Client: The target is an ATP-dependent transcriptional regulator from Desulfitobacterium, possibly just one domain of it: MNFPADQNRGIQSLTYREKEVLRLRVKGYSSKKIAAVLTIEITTVRTHLKHIHSKLGVSSQTKLIQFVHKMHI

The starting antibody Fv, with its heavy chain (HC) and light chain (LC) each numbered sequentially, is: VH: EVQLLESGPGLVKPSQTLSLTCTVSGGSVSDEDYIWSWIRQHPGKGLEWIGYIYDDGDTKYNPSLKSRVAMSVDTSKNQFSLTLSSVTAADTAVYYCARSNIYTRASIIWGQGTLVTVSS VL: DIQMTQSPSSLSASVGDRVTIACRASQSINNKLNWYQQKPGKAPKLLIYAASNLPSGVPSRFSGSGSGTDFTLTISSVRPEDFATYFCQQRKAMPKTFGQGTKVDIK

Consultant: All structures and binding outcomes here are computed predictions, and none comes from an assay.

Client: HC Tyr54, in CDR-H2, rests against target Arg46. What does Tyr54→Asp do?

Consultant: The swap is predicted to be strongly deleterious, leaving no reliable binding pose. Aspartate complements arginine's charge, but its short side chain probably cannot replace the broad surface of the tyrosine.

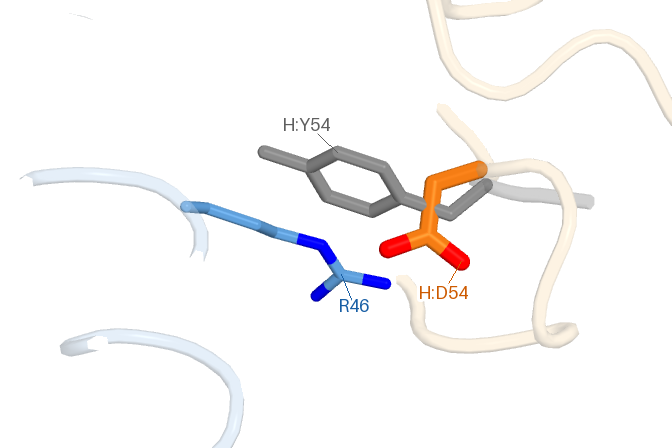
HC Tyr54→Asp beside target Arg46, overlaid on the earlier pose, with the old side chain gray, the new one orange and the target blue. Each close-up shows one of several predicted models, with close polar atoms joined by dashes; the description keeps to bonds found in a majority of the models.

Client: Suppose HC Tyr54→Phe comes with HC Asp56→Gly, where the aspartate forms a salt bridge with target Arg46?

Consultant: That variant underperforms badly in silico, and its placement is uncertain. The ring survives, but a hydroxyl and a salt bridge go together, so either loss could be responsible.

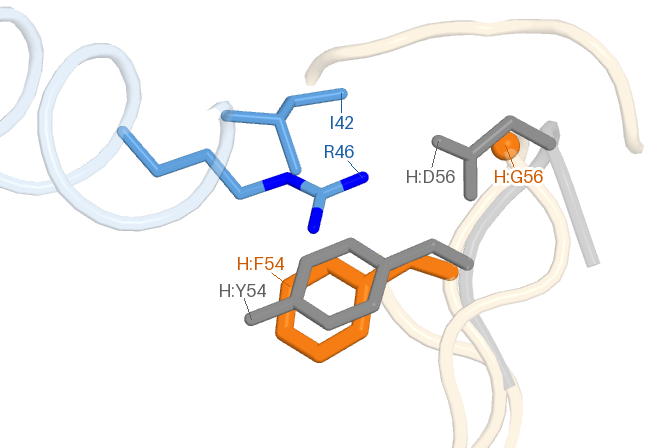
HC Tyr54→Phe and Asp56→Gly near target Ile42 and Arg46, overlaid on the earlier pose.

Client: In CDR-H1, HC Glu32 pairs with target Arg25, lies against Ser30 and hydrogen-bonds to Ser31, including its backbone. HC Asp58 pairs with target Arg46. How about Glu32→Tyr with Asp58→Glu?

Consultant: The prediction is strongly deleterious, with no dependable pose. Tyrosine cannot form the salt bridge at 32, and glutamate lengthens the acid's reach at 58. Either could upset the fit.

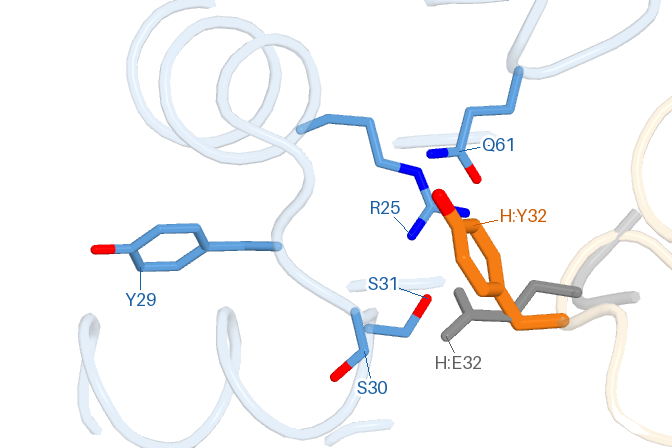
HC Glu32→Tyr near target Arg25, Ser30 and Ser31, overlaid on the earlier pose.

Client: HC Tyr103, in CDR-H3, sits against target Leu49, Lys50 and His53. What happens with Tyr103→Phe?

Consultant: It underperforms by a wide margin in silico, and no convincing complex emerges. Only the hydroxyl is removed, which suggests that this group matters, although the packing contacts alone do not explain why.

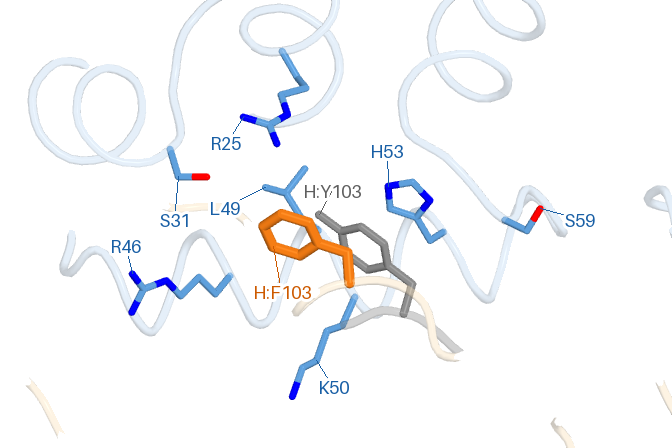
HC Tyr103→Phe with target Arg25, Leu49, Lys50 and His53.

Client: Next door, HC Thr104 only grazes target Ser59. And Thr104→His?

Consultant: This is predicted to be beneficial, and the variant becomes the running best. Histidine settles against target Ser59, probably because its ring spans a gap that threonine leaves open.

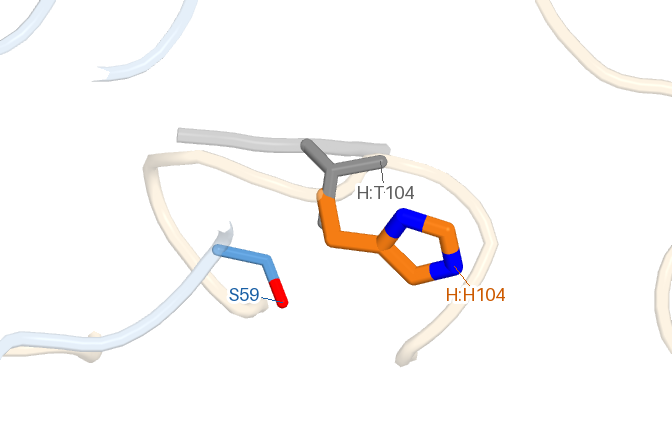
HC Thr104→His beside target Ser59.

Client: HC Arg105, also in CDR-H3, has no lasting contact with the target. What about Arg105→Asp?

Consultant: The charge reversal is predicted to be neutral, so it is not kept. Aspartate finds no steady partner either, suggesting that charge matters little here.

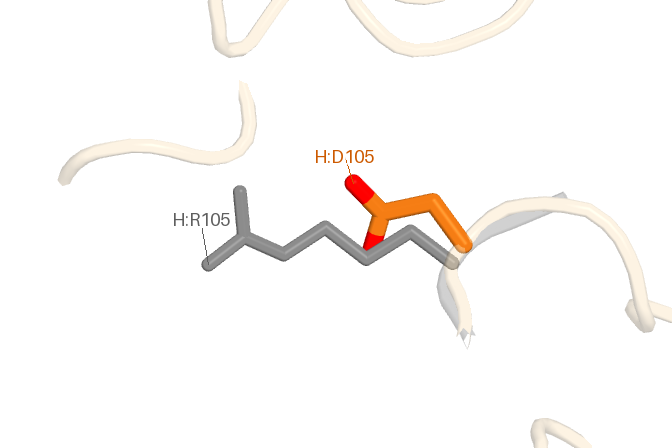
HC Arg105→Asp, with no target residue near enough to draw.

Client: Take HC Glu32→Asp with HC Tyr54→Phe. The original residues hold target Arg25, Ser30 and Ser31, and target Arg46, respectively.

Consultant: Against the running best, the pair underperforms severely in silico and yields no trustworthy pose. Both swaps are conservative, so the acid's reach, the tyrosine's hydroxyl or both may be important.

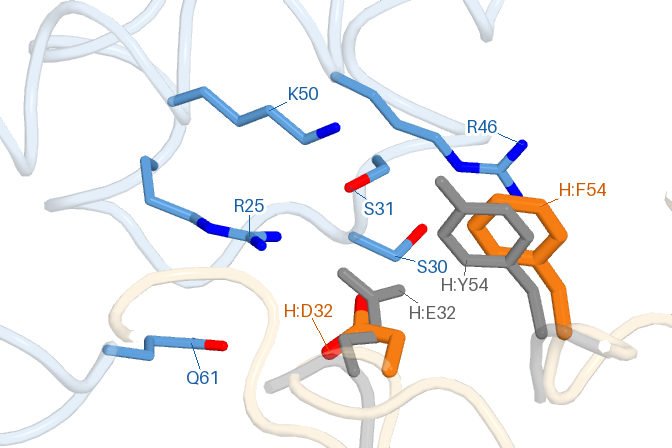
HC Glu32→Asp and Tyr54→Phe near target Arg25, Ser31 and Arg46, overlaid on the earlier pose.

Client: HC Asp33 touches target Ser60 and hydrogen-bonds to the backbone of Gln61. HC Tyr103 now touches target Ser59 as well as Leu49, Lys50 and His53. What of Asp33→Asn with Tyr103→Trp?

Consultant: Together they are predicted to be highly deleterious, with the binding geometry unresolved. Asparagine may accept the backbone hydrogen bond less well, while tryptophan is bulkier and lacks the hydroxyl. Their effects cannot be separated.

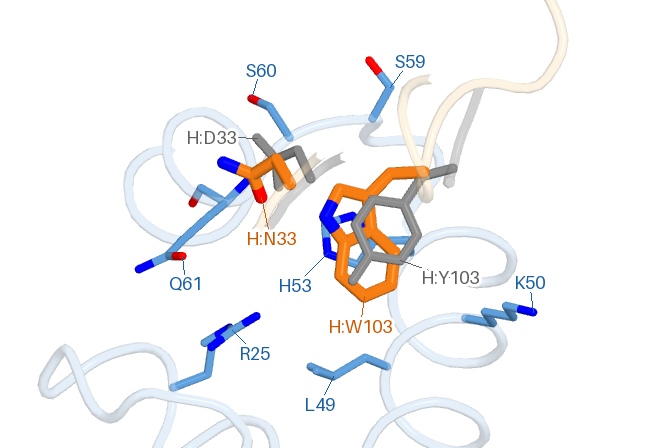
HC Asp33→Asn and Tyr103→Trp near target Leu49, His53, Ser60 and Gln61, overlaid on the earlier pose.

Client: HC Thr59, in CDR-H2, makes no steady target contact, and HC Ile102, in CDR-H3, leans on target Lys50. How do Thr59→Ser and Ile102→Gln fare?

Consultant: The variant outperforms the running best in silico, and both swaps carry forward. Neither new residue holds a steady contact, so the contacts do not account for the gain. A polar glutamine may suit these charged surroundings, but neither swap can be credited alone.

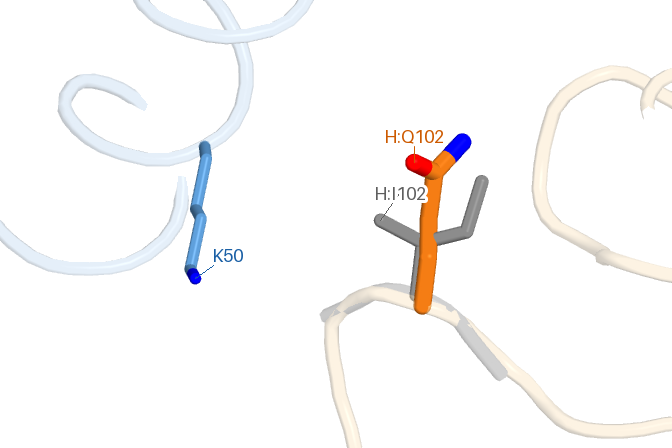
HC Ile102→Gln beside target Lys50.

Client: What if HC Glu32→Asp, at the contact with target Arg25, Ser30 and Ser31, accompanies HC Tyr103→Arg, against target Leu49, Lys50, His53 and Ser59?

Consultant: A strongly deleterious effect is predicted, and no pose is credible. The shorter acid may fall short of its partners, and arginine would bring positive charge close to target Lys50. Either might be enough.

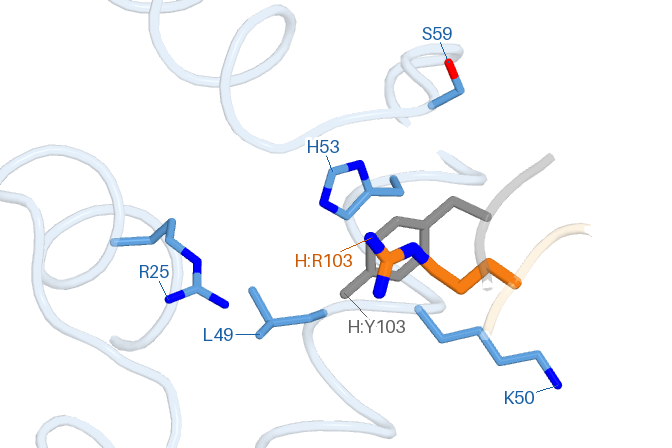
HC Tyr103→Arg with target Arg25, Leu49, Lys50 and His53.

Client: And HC Asp33→Gly, at target Ser60 and Gln61, combined with HC Tyr54→Arg, at target Arg46?

Consultant: This variant underperforms heavily in silico, without a well-defined pose. Glycine has no side chain to accept the hydrogen bond from target Gln61, and the new arginine would face another arginine. Both are plausible causes.

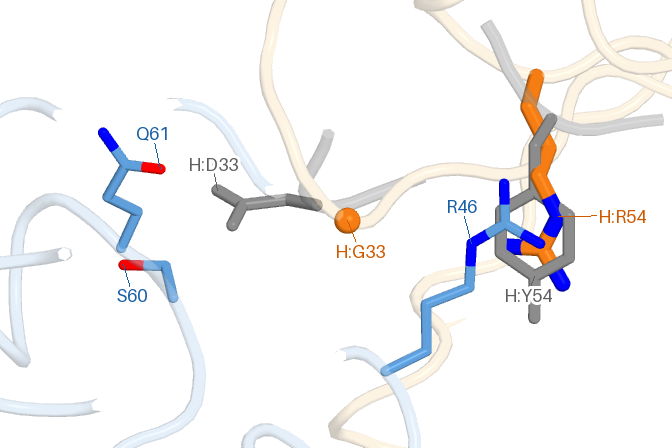
HC Asp33→Gly and Tyr54→Arg with target Arg46, Ser60 and Gln61.

Client: Neither HC Arg105 nor HC Ala106 steadily touches the target. What comes of Arg105→Asp with Ala106→Ile?

Consultant: The combination is predicted to be beneficial and becomes the running best. Ile106 packs against target Phe3, while Asp105 still has no steady partner. The pose also shifts. HC Glu32 adds packing against target Arg25, HC Tyr54 gains a hydrogen bond to target Lys50, and HC Tyr103 leaves Lys50 and hydrogen-bonds to Arg25.

Since Arg105→Asp alone was neutral in an earlier design, the likelier contributor is isoleucine, whose larger hydrophobic side chain suits a phenylalanine ring. It is never tried alone, though.

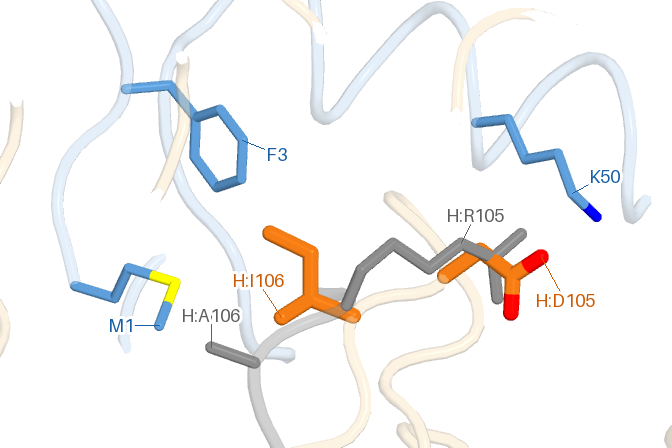
HC Arg105→Asp and Ala106→Ile with target Met1, Phe3 and Lys50.

Client: In this pose, HC Gln102 brushes target Arg25, Arg46 and Lys50, and HC His104 rests on target Phe3. What about Gln102→Trp with His104→Val?

Consultant: In silico, it underperforms the running best by a long way. Trp102 lies against target Arg46, Leu49 and Lys50, and Val104 touches target Ser59 instead of Phe3. The pose moves, costing HC Tyr54 its hydrogen bond to target Lys50 and HC Tyr103 its contact with target Leu49. The bulky tryptophan may displace its neighbours, or the loss of the histidine ring may loosen the loop.

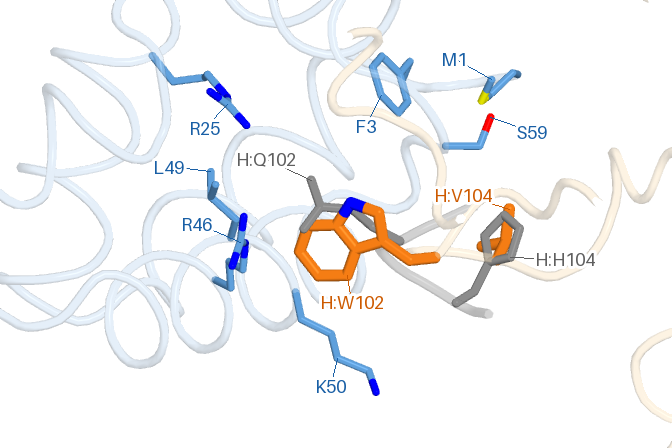
HC Gln102→Trp and His104→Val with target Phe3, Arg46, Leu49, Lys50 and Ser59.

Client: HC Asp58 forms a salt bridge with target Arg46, and HC Asn101, in CDR-H3, hydrogen-bonds to the backbone of target Ser59. What is the result of Asp58→Ser with Asn101→Gln?

Consultant: These swaps are predicted to be very deleterious. Ser58 offers target Arg46 only a hydrogen bond, and Gln101 scarcely reaches target Ser59. HC Tyr54 also loses its bond to target Lys50, and HC Tyr103 comes off target Ser59. The missing charge, the longer amide or both probably weaken the network.

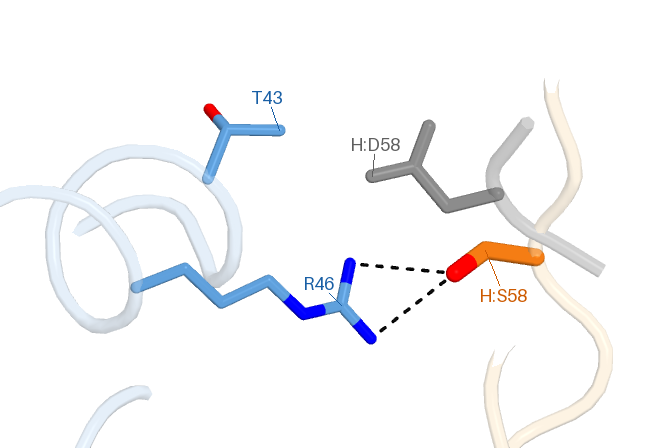
HC Asp58→Ser beside target Thr43 and Arg46.

Client: LC Asn53, in CDR-L2, lightly touches target Asn2 and Pro4. How does Asn53→Arg compare?

Consultant: It is predicted to be deleterious, though less severely so. Arginine does pack against target Pro4, so the contacts give no clear explanation. Burying part of a flexible, charged side chain may cost more than the packing returns.

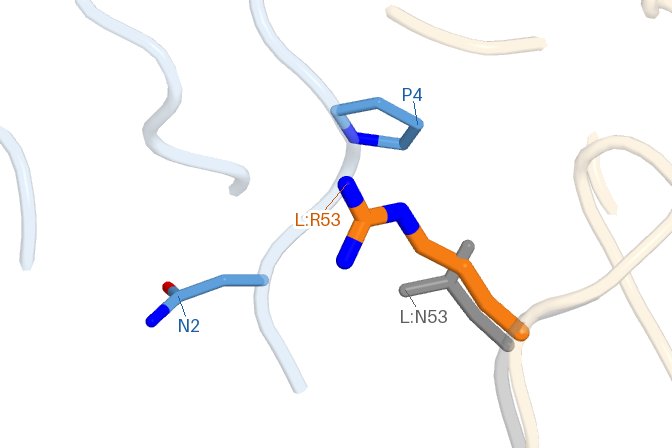
LC Asn53→Arg beside target Asn2 and Pro4.

Client: HC Tyr103 hydrogen-bonds to target Arg25 and lies against Leu49, His53 and Ser59. LC Tyr49, a framework residue, covers target Met1 and Asn2 and hydrogen-bonds to the Asn2 backbone. What about HC Tyr103→Ile with LC Tyr49→Gln?

Consultant: The variant underperforms sharply in silico, and no pose can be trusted. Two aromatic surfaces and their hydroxyls disappear at once. Position 103 is already sensitive, so this says little about LC Tyr49 on its own.

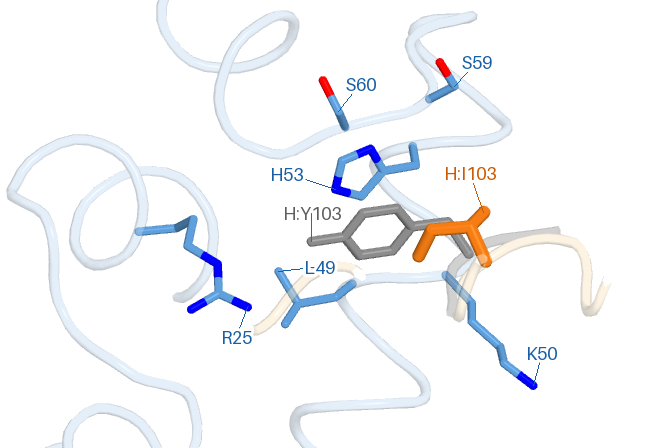
HC Tyr103→Ile with target Arg25, Leu49, His53 and Ser59.

Client: And HC Asp58→Thr, at the salt bridge with target Arg46, together with HC Tyr103→Ala, at that same site by target Arg25, Leu49, His53 and Ser59?

Consultant: The prediction is strongly deleterious, with no settled binding mode. Threonine carries no charge, and alanine supplies neither ring nor hydroxyl, so either swap could remove an anchor.

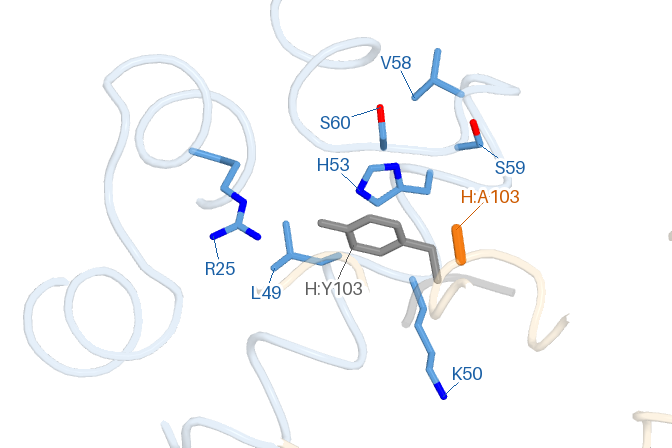
HC Tyr103→Ala with target Arg25, Leu49, His53 and Ser59.

Client: Which design is best overall?

Consultant: The one carrying HC Thr59→Ser, Ile102→Gln, Thr104→His, Arg105→Asp and Ala106→Ile. It far outperforms the starting design in silico, although its predicted interface is only moderately certain. Its sequence is: VH: EVQLLESGPGLVKPSQTLSLTCTVSGGSVSDEDYIWSWIRQHPGKGLEWIGYIYDDGDSKYNPSLKSRVAMSVDTSKNQFSLTLSSVTAADTAVYYCARSNQYHDISIIWGQGTLVTVSS VL: DIQMTQSPSSLSASVGDRVTIACRASQSINNKLNWYQQKPGKAPKLLIYAASNLPSGVPSRFSGSGSGTDFTLTISSVRPEDFATYFCQQRKAMPKTFGQGTKVDIK

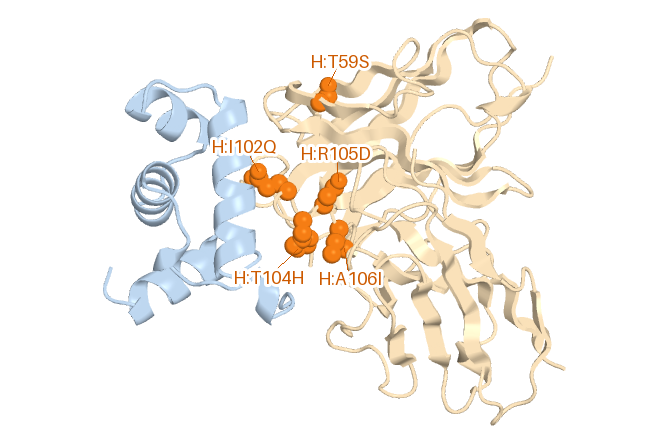
The final complex, with the target pale blue, the binder pale orange and side chains that differ from the start as orange spheres.

Client: So what does this target want from a binder?

Consultant: The predictions favor acids facing its arginines: HC Glu32 at target Arg25, and HC Asp56 and Asp58 at target Arg46. They also favor short polar side chains that meet its backbone, HC Asp33 at target Gln61 and HC Asn101 at target Ser59. These residues are only ever changed in pairs of swaps, so their individual weight is uncertain.

The most direct evidence is for tyrosine at HC 54 and 103, where a single swap at either is enough to lose the predicted pose. Each combines ring packing with a hydrogen bond in the final model, Tyr54 to target Lys50 and Tyr103 to target Arg25.

At the target's N-terminus, the predictions favor rings and hydrophobic side chains. HC His104 and Ile106 meet target Phe3, HC Ile108 and LC Tyr49 meet target Met1, and LC Ala50 meets target Pro4.

They argue against replacing the two HC tyrosines, neutralizing or resizing the contacting acids, placing arginine at LC 53, or combining a bulky HC 102 with a smaller HC 104. An added contact does not guarantee better predicted binding, and the gains come from changing loosely engaged positions while leaving the salt bridges and tyrosines in place.